An arginine on an exposed strand stands out at this site on a KEOPS complex subunit from a Thermoprotei archaeon. The starting antibody Fv surrounds it with light-chain residues, while the heavy chain meets a short helix nearby. Every structure and binding effect described here comes from computation, not measurement.

Target: MEISLTIRVDAASTLVAKALSEALEPDNVQLPERVQLAVRVRGEILEISLRSSDIGSLLNTMNDILSCLQPALKLSLKHS

Starting design: VH: EVQLVESGGGLIQPGGSLRLSCVVSGFTVSSHGMSWIRQAPGKGLEWVSVIFKLGNILYADSVKGRFTISRDSSQNTLYLQMNSLRAEDTAVYYCARQGYYFDAWGQGTLVTVSS VL: DIQMTQSPSPLSASVGDRVTITCQASQDFIGYLNWYQQKPGKAPKLLIHDYDELYAGVPSRFSGSGSGTDFTFTISSLQPEDIATYYCQQNTYTGSTFGGGTKVEIK

Computed backbone of the complex, before any changes:
Amino acid sequence: MEISLTIRVDAASTLVAKALSEALEPDNVQLPERVQLAVRVRGEILEISLRSSDIGSLLNTMNDILSCLQPALKLSLKHS
Amino acid sequence: EVQLVESGGGLIQPGGSLRLSCVVSGFTVSSHGMSWIRQAPGKGLEWVSVIFKLGNILYADSVKGRFTISRDSSQNTLYLQMNSLRAEDTAVYYCARQGYYFDAWGQGTLVTVSS
Amino acid sequence: DIQMTQSPSPLSASVGDRVTITCQASQDFIGYLNWYQQKPGKAPKLLIHDYDELYAGVPSRFSGSGSGTDFTFTISSLQPEDIATYYCQQNTYTGSTFGGGTKVEIK
């Protein structure tokens, strides 16, 4: 069994979308071996794709991603 | 200006050890993911190892247990310790700065493993 | 492990031709697909990242497309300076794999 999750964030600007994507670079996210992750900016939309056969790992990764987005959003609004 | 300069390549016998260095300038070696990629003569590119900004390390299966990637921020240098070298390890070794892609590369250093 | 198979290899074409290189993954993946150019004796250079995004300063005659397991790199009008070997790369948070390369030559 394989579970896929897509999160789309409307960042309202390309600048903010790119800033959020930088918070999720490989250097800033600890990823379990059983989880695949891709982060893309399409215009003003940040798209986050996750795939795993292990639902626990998927949920933990989702929580880590959401935790990373809050500080990055605050910094982006401060600089915009 | 971002620059990466590899050194430490040479001729070594099978079973030997060699340490490669990659001195970087224009950025701090610990502020980005850093990778080694190799290319055997006349062949394609093969990713070898990465050390991420936070210190997580990955290796290609072909080198696990024999190669060790490391870095030293005080010397702004990336290293590759290569032990138990084999003939198939013969290649030009590049260091590269990693993110979603490899945006900066060195010019490579040649390692030849031959009797 | 995901294997990346490039074709054709090698490829001969004339100046002005449309050149197409394909890259096929052994299975579907979530990650990034990039294209690099390498000239003899030089390090690779990034041309296309994330399937179809042109890297800064790269001429617009280069493009990428594809999804799933099938990816395509195109040079719309081959120029003499485009003689090189081209590599696709699957990059993920857990490792990276390059295709075998496609050497592009002038007829």

Antibody residues carry H: or L: for heavy or light chain and are numbered sequentially along each chain; target residues have no prefix. Each candidate is built on, and compared with, the best design so far, called the template.

## Candidate 1

Q: L:Phe29 in CDR-L1 grazes Gln36 and Arg51. L:Tyr93 in CDR-L3 hydrogen-bonds to the Leu24 backbone and lies against Glu25, Pro26, Val29, Leu31 and Leu37. What do L:F29W and L:Y93F do?

A: The pair is predicted to be harmful, and no reliable pose emerges. The missing hydroxyl or the bulkier tryptophan could be responsible.

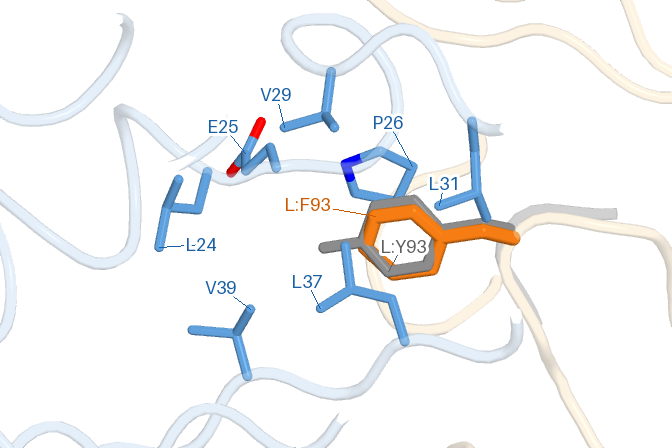
L:Y93F near Leu24, Pro26 and Leu31, with the old side chain gray, the new one orange and target residues blue. Only one of the repeated predictions is pictured each time, with dashes for its possible hydrogen bonds; a bond that most other predictions lack is treated as absent in the text.

## Candidate 2

Q: L:Tyr32 in CDR-L1 rests on Ala38 and hydrogen-bonds to the Val39 backbone. What if L:Y32D joins L:Y93I, which replaces the ring beside Pro26?

A: This is predicted to be harmful, leaving the pose uncertain. Removing both rings probably costs too much packing.

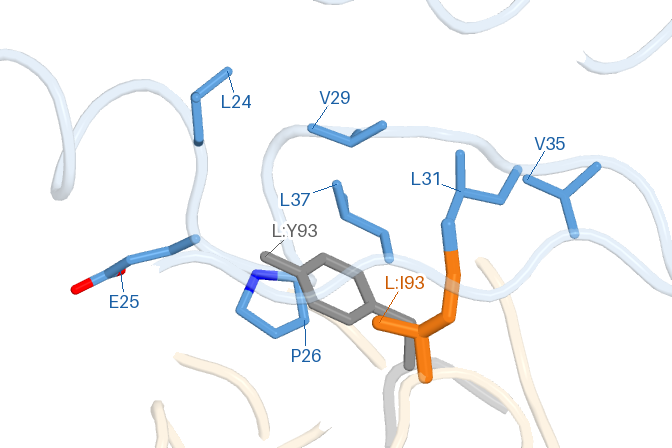
L:Y93I near Pro26, Leu31 and Leu37.

## Candidate 3

Q: H:Phe52 in CDR-H2 leans on Pro26, while L:Tyr51 in CDR-L2 contacts and hydrogen-bonds to Arg40. How do H:F52K and L:Y51E fare?

A: They are predicted to be helpful and enter the template. H:Lys52 hydrogen-bonds to the Pro26 and Val29 backbones and touches Asp27; L:Glu51 forms a salt bridge with Arg40. Each new charge sits near an opposite one, a likely source of the gain.

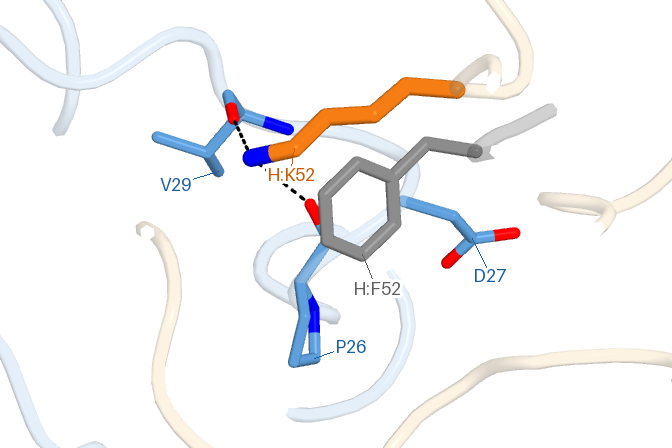
H:F52K near Pro26, Asp27 and Val29.

## Candidate 4

Q: H:Asn56 in CDR-H2 hydrogen-bonds to Gln30, and L:Tyr93 still covers the patch around Leu31. What follows from H:N56H with L:Y93M?

A: The combination is predicted to be very harmful, with no dependable pose. Methionine cannot reproduce the hydroxyl's hydrogen bond, though the histidine may also contribute.

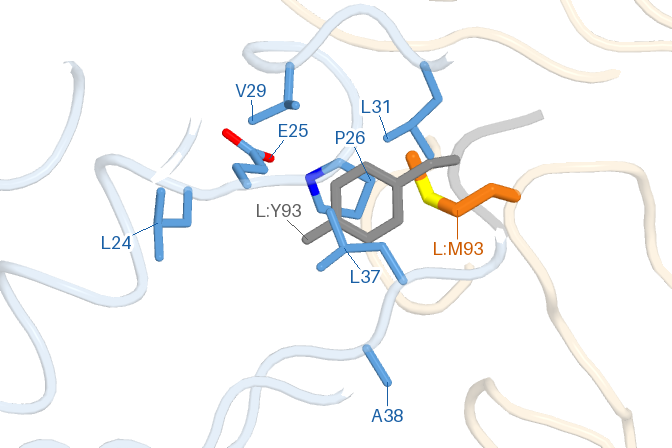
L:Y93M near Leu24, Pro26 and Leu31.

## Candidate 5

Q: H:Gly33 in CDR-H1 bonds to Asp27 through its backbone. What about H:G33A, with L:Y93H replacing the tyrosine that reaches Leu24?

A: These mutations are predicted to be very harmful, and the model cannot place the antibody confidently. The added methyl may crowd Asp27, or histidine may fall short of Leu24.

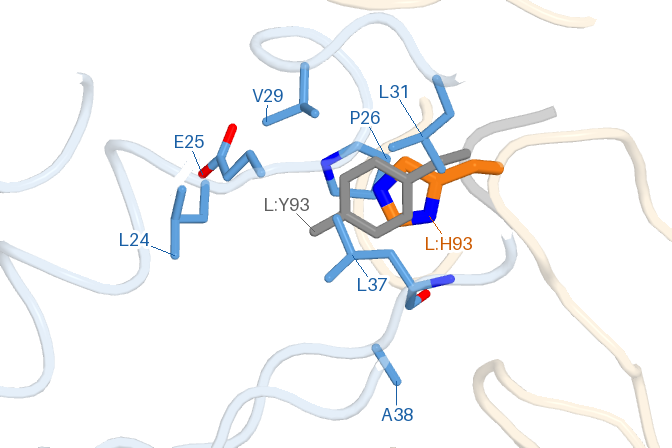
L:Y93H near Leu24, Pro26 and Leu37.

## Candidate 6

Q: H:Gly99 in CDR-H3 brushes Glu25, Pro26 and Asp27, and L:Tyr32 sits on Ala38. What happens with H:G99T and L:Y32G?

A: The result is predicted to be very harmful, without a trustworthy pose. Plausibly, threonine crowds the loop while glycine leaves a gap over the strand.

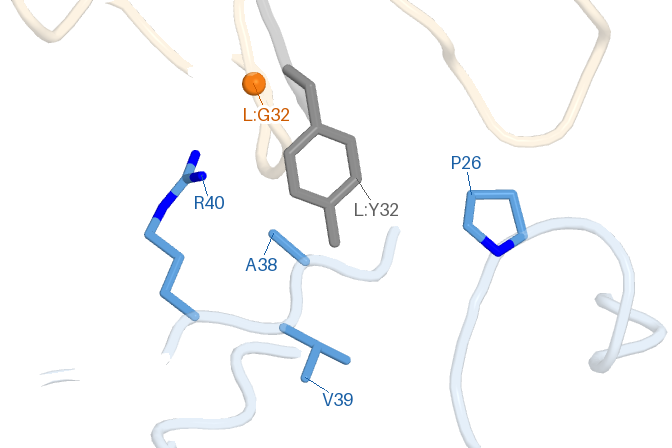
L:Y32G near Ala38 and Val39, with the variant laid onto the earlier pose.

## Candidate 7

Q: H:Tyr100 in CDR-H3 bonds to the Ser21 backbone and lies on Glu25 and Pro26, which L:Tyr93 also touches. What is the effect of H:Y100K and L:Y93R?

A: Together they are predicted to be helpful, giving a new template with a shifted pose. H:Lys100 touches Glu25 and hydrogen-bonds to Ser21 and the Val39 backbone. L:Arg93 bonds to the backbones of Leu31, Pro32 and Val35. H:Lys52 trades its backbone bonds for a salt bridge with Asp27. Arginine's several donors probably suit the loop's exposed carbonyls, though the credit is shared.

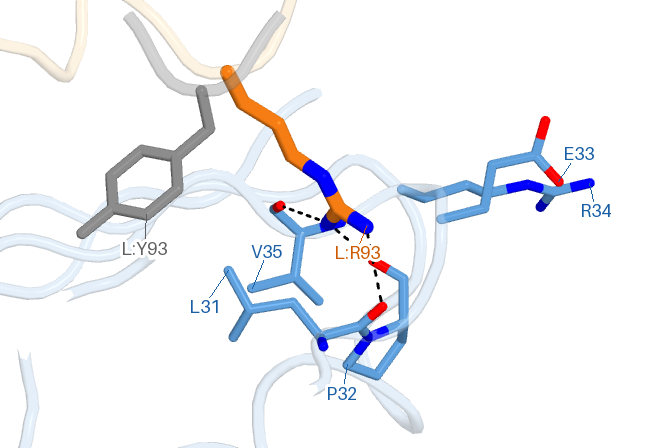
L:Y93R near Leu31, Pro32 and Val35, with the old binder laid onto the new pose.

## Candidate 8

Q: L:Glu51 now pairs with Arg40 and Arg42, and L:Arg93 holds the loop backbone. What if L:E51Y and L:R93Y restore the tyrosines?

A: The reversal is predicted to be harmful. L:Tyr93 regains its old contacts, but L:Tyr51 merely rests on Arg40, and H:Lys52 loses its bridge to Asp27. The added packing apparently cannot repay the lost polar bonds.

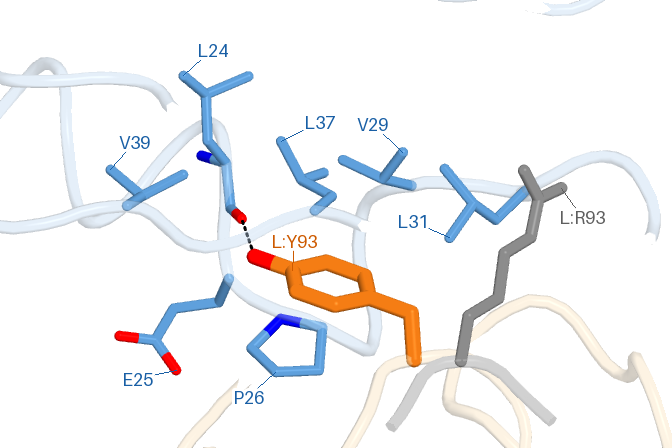
L:R93Y near Leu24, Pro26 and Leu31, with the old binder laid onto the new pose.

## Candidate 9

Q: H:Leu54 in CDR-H2 lies along Asn28, Val29 and Gln30, and L:Tyr32 bonds to the Val39 backbone. How do H:L54I and L:Y32F compare?

A: Although conservative, they are predicted to be very harmful. H:Ile54 exchanges Val29 for Asp27, and L:Phe32 touches Ala38 and Arg40 without the hydrogen bond. These small changes do not readily explain so large a loss.

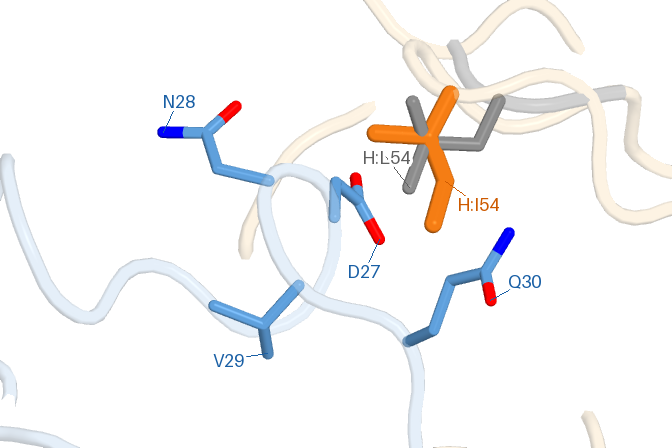
H:L54I near Asp27, Asn28, Val29 and Gln30.

## Candidate 10

Q: H:Gly99 skims Glu25 and Asp27, while L:Arg93 bonds to the loop around Pro32. What do H:G99K and L:R93W bring?

A: This candidate is predicted to be very harmful. H:Lys99 gains no firm contact, L:Trp93 touches only Leu31, and the bridges from H:Lys52 to Asp27 and L:Glu51 to Arg42 disappear. Losing these and the loop bonds probably explains it.

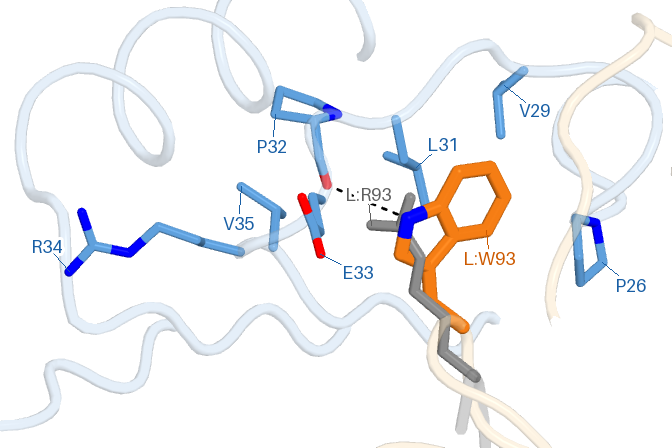
L:R93W near Leu31, Pro32 and Val35.

## Candidate 11

Q: H:Phe102 in CDR-H3 has no lasting target contact, whereas L:Arg93 grips the loop. What comes of H:F102I with L:R93Y?

A: The pairing is predicted to be harmful. H:Ile102 stays clear of the target, and L:Tyr93 meets Pro26, Leu31 and Leu37 without hydrogen bonding. The lost loop bonds are the visible suspect, although H:102 could matter indirectly.

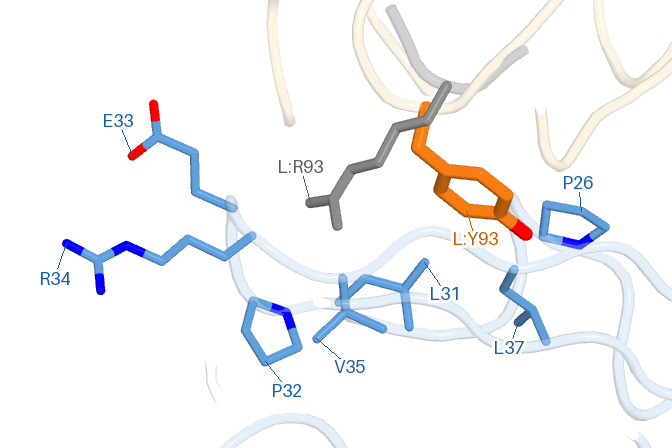
L:R93Y near Pro26, Leu31 and Leu37.

## Candidate 12

Q: H:Gln98 in CDR-H3 also lacks a steady contact. What if H:Q98E accompanies L:R93Y, again replacing the loop-binding arginine?

A: This too is predicted to be harmful. The pose shifts, L:Tyr93 returns to its original patch, and salt bridges to Asp27 and Arg42 vanish. H:Glu98 ends up near Asp27, where like charges may repel.

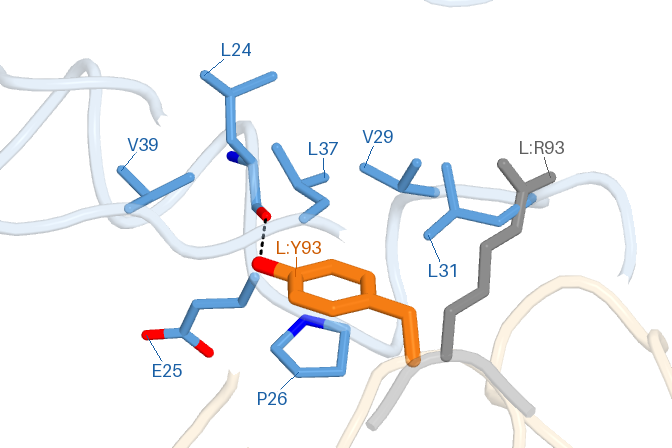
L:R93Y near Leu24, Pro26 and Leu37, with the old binder laid onto the new pose.

## Candidate 13

Q: H:Lys52 pairs with Asp27, H:Leu54 covers Asn28 to Gln30, and L:Glu51 bridges Arg40 and Arg42. How do H:K52R, H:L54K and L:E51Y perform?

A: The trio is predicted to be harmful. Both new basic residues touch Asp27 without forming a salt bridge, and L:Tyr51 only leans on Arg40, though L:Asp50 picks up a bridge there. Charge seems to need the right geometry too.

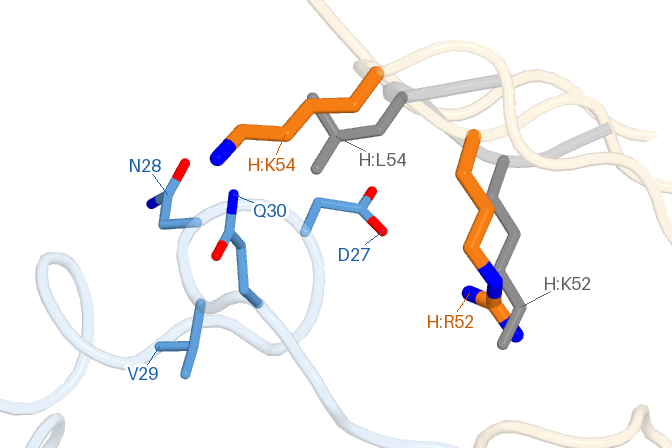
H:L54K and H:K52R near Asp27, Asn28 and Gln30.

## Candidate 14

Q: L:Tyr32 bonds to the Val39 backbone, and L:Asp52 in CDR-L2 pairs with Arg42. What changes with L:Y32F and L:D52E?

A: The swap is predicted to be harmless but no better, so the template stays. L:Phe32 lies across Ala38, Val39 and Arg40; L:Glu52 keeps the bridge to Arg42, and L:Glu53 adds another. Either the hydroxyl is dispensable or these gains offset its loss.

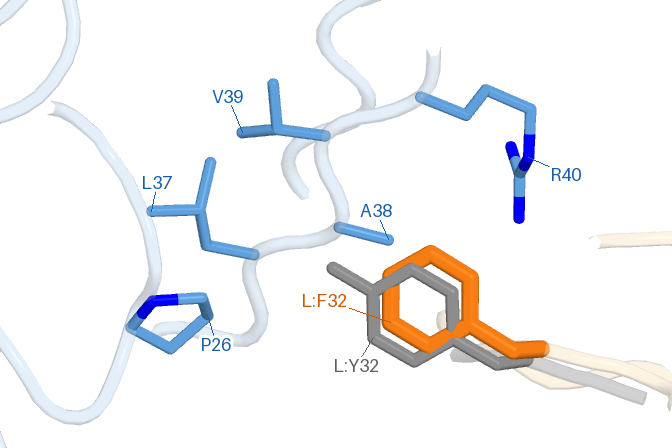
L:Y32F near Ala38, Val39 and Arg40.

## Candidate 15

Q: L:Ile30 in CDR-L1 nestles among Gln36, Leu37, Ala38, Ser49 and Arg51. What if L:I30T joins H:L54R, beside Asn28, and L:Y32F, over Ala38?

A: The set is predicted to be very harmful. L:Thr30 keeps most contacts and hydrogen-bonds to Arg51, while L:Phe32 again covers the strand. H:Arg54 moves onto Asp27, which loses its bridge to H:Lys52. That loss, or threonine's smaller nonpolar surface, may be the cause.

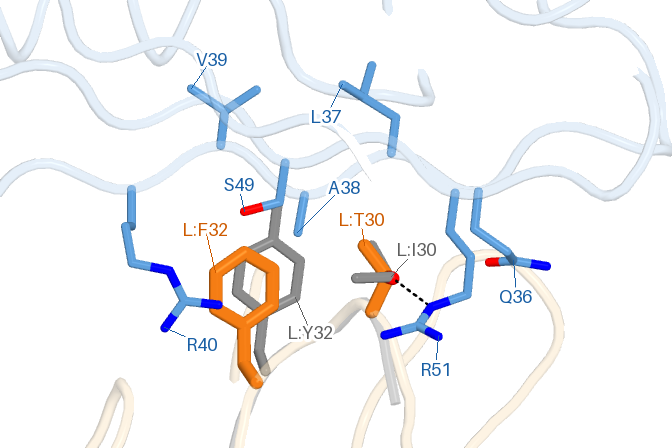
L:I30T and L:Y32F near Gln36, Ala38, Arg40 and Arg51.

## Candidate 16

Q: H:Lys100 bonds to Ser21 and Val39, the backbone of L:Gly31 to Arg40, and L:Tyr32 to Val39. What do H:K100R, L:G31K and L:Y32L do?

A: They are predicted to be very harmful, and no convincing pose remains. Possible reasons include a positive charge beside Arg40 and the missing ring over Ala38.

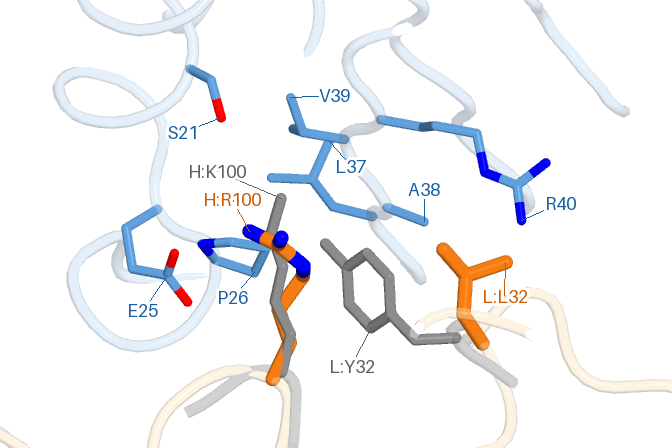
H:K100R and L:Y32L near Glu25, Ala38, Val39 and Arg40.

## Candidate 17

Q: H:Lys100 touches Glu25, L:Glu53 in CDR-L2 grazes Val41 and Arg42, and L:Thr94 in CDR-L3 makes no stable contact. What about H:K100Q, L:E53I and L:T94Y?

A: These are predicted to be helpful, and all join the template. H:Gln100 hydrogen-bonds to Glu25 and Asp27, L:Tyr94 bonds to the Glu33 backbone and rests on Gln36, and L:Ile53 stays peripheral. The new contacts probably outweigh those lost, including L:Arg93's hold on Leu31.

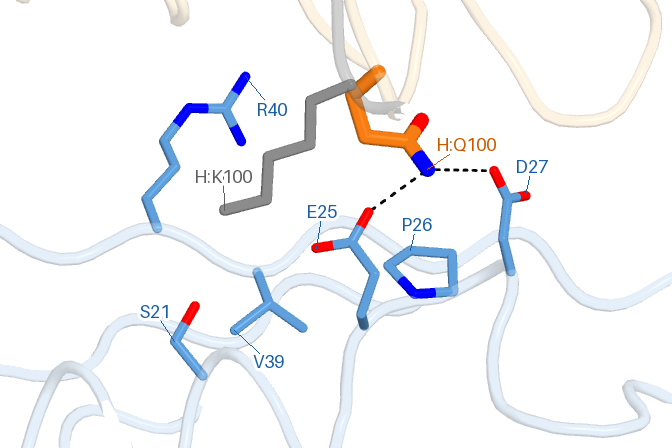
H:K100Q near Ser21, Glu25 and Asp27.

## Candidate 18

Q: L:Glu51 still bridges both arginines, and L:Arg93 bonds to the Pro32 and Val35 backbones. How do L:E51Y and L:R93Y fare in this setting?

A: Once more they are predicted to be harmful. L:Tyr51 hardly reaches the arginines, L:Tyr93 only rests on Pro26 and Leu31, and heavy-chain bonds to Asp27 and Asn28 are lost. A new bridge from L:Asp50 to Arg40 apparently cannot compensate.

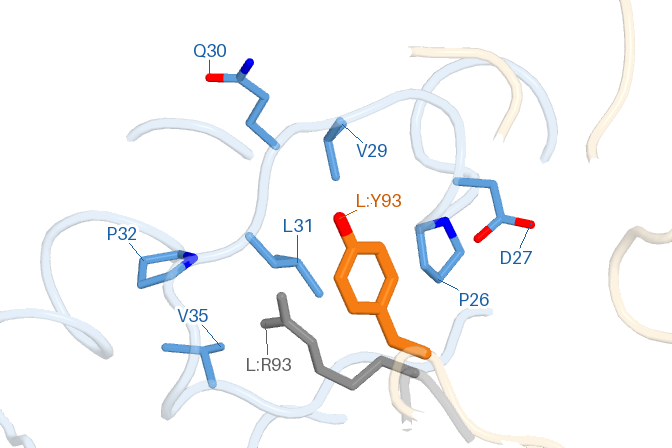
L:R93Y near Pro26, Leu31, Pro32 and Val35.

## What the predictions favor

Candidate 17 is the best overall, carrying H:F52K, H:Y100Q, L:Y51E, L:E53I, L:Y93R and L:T94Y. It is predicted to be far better than the start, with moderate confidence in its interface.

Final design: VH: EVQLVESGGGLIQPGGSLRLSCVVSGFTVSSHGMSWIRQAPGKGLEWVSVIKKLGNILYADSVKGRFTISRDSSQNTLYLQMNSLRAEDTAVYYCARQGQYFDAWGQGTLVTVSS VL: DIQMTQSPSPLSASVGDRVTITCQASQDFIGYLNWYQQKPGKAPKLLIHDEDILYAGVPSRFSGSGSGTDFTFTISSLQPEDIATYYCQQNTRYGSTFGGGTKVEIK

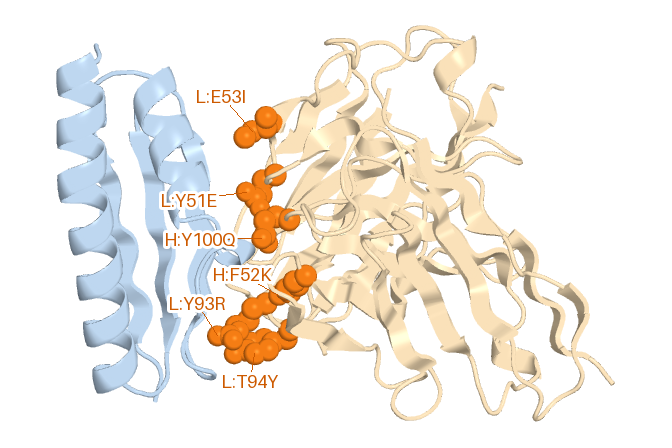
The final complex, with the target pale blue, the binder pale orange and the side chains that differ from the start as orange spheres.

Because mutations always come in groups, individual preferences are inferences. The predictions favor acidic side chains facing the target's arginines: L:Glu51 and L:Asp52 at Arg40 and Arg42, and L:Asp28 at Arg51. Glu25 and Asp27 want well-placed donors, supplied by H:Lys52 and H:Gln100, with H:Lys53 and H:Leu54 meeting Asn28. The loop from Pro32 to Val35 suits side chains that bond to its backbone, as L:Arg93 and L:Tyr94 do. The strand around Ala38 favors nonpolar L:Ile30 and an aromatic ring at L:32.

The predictions argue against enlarging the glycines at H:33, H:99 and L:31, replacing H:Leu54, removing the ring at L:32, or trading L:Glu51 and L:Arg93 for aromatic residues that give up their salt bridges and loop hydrogen bonds.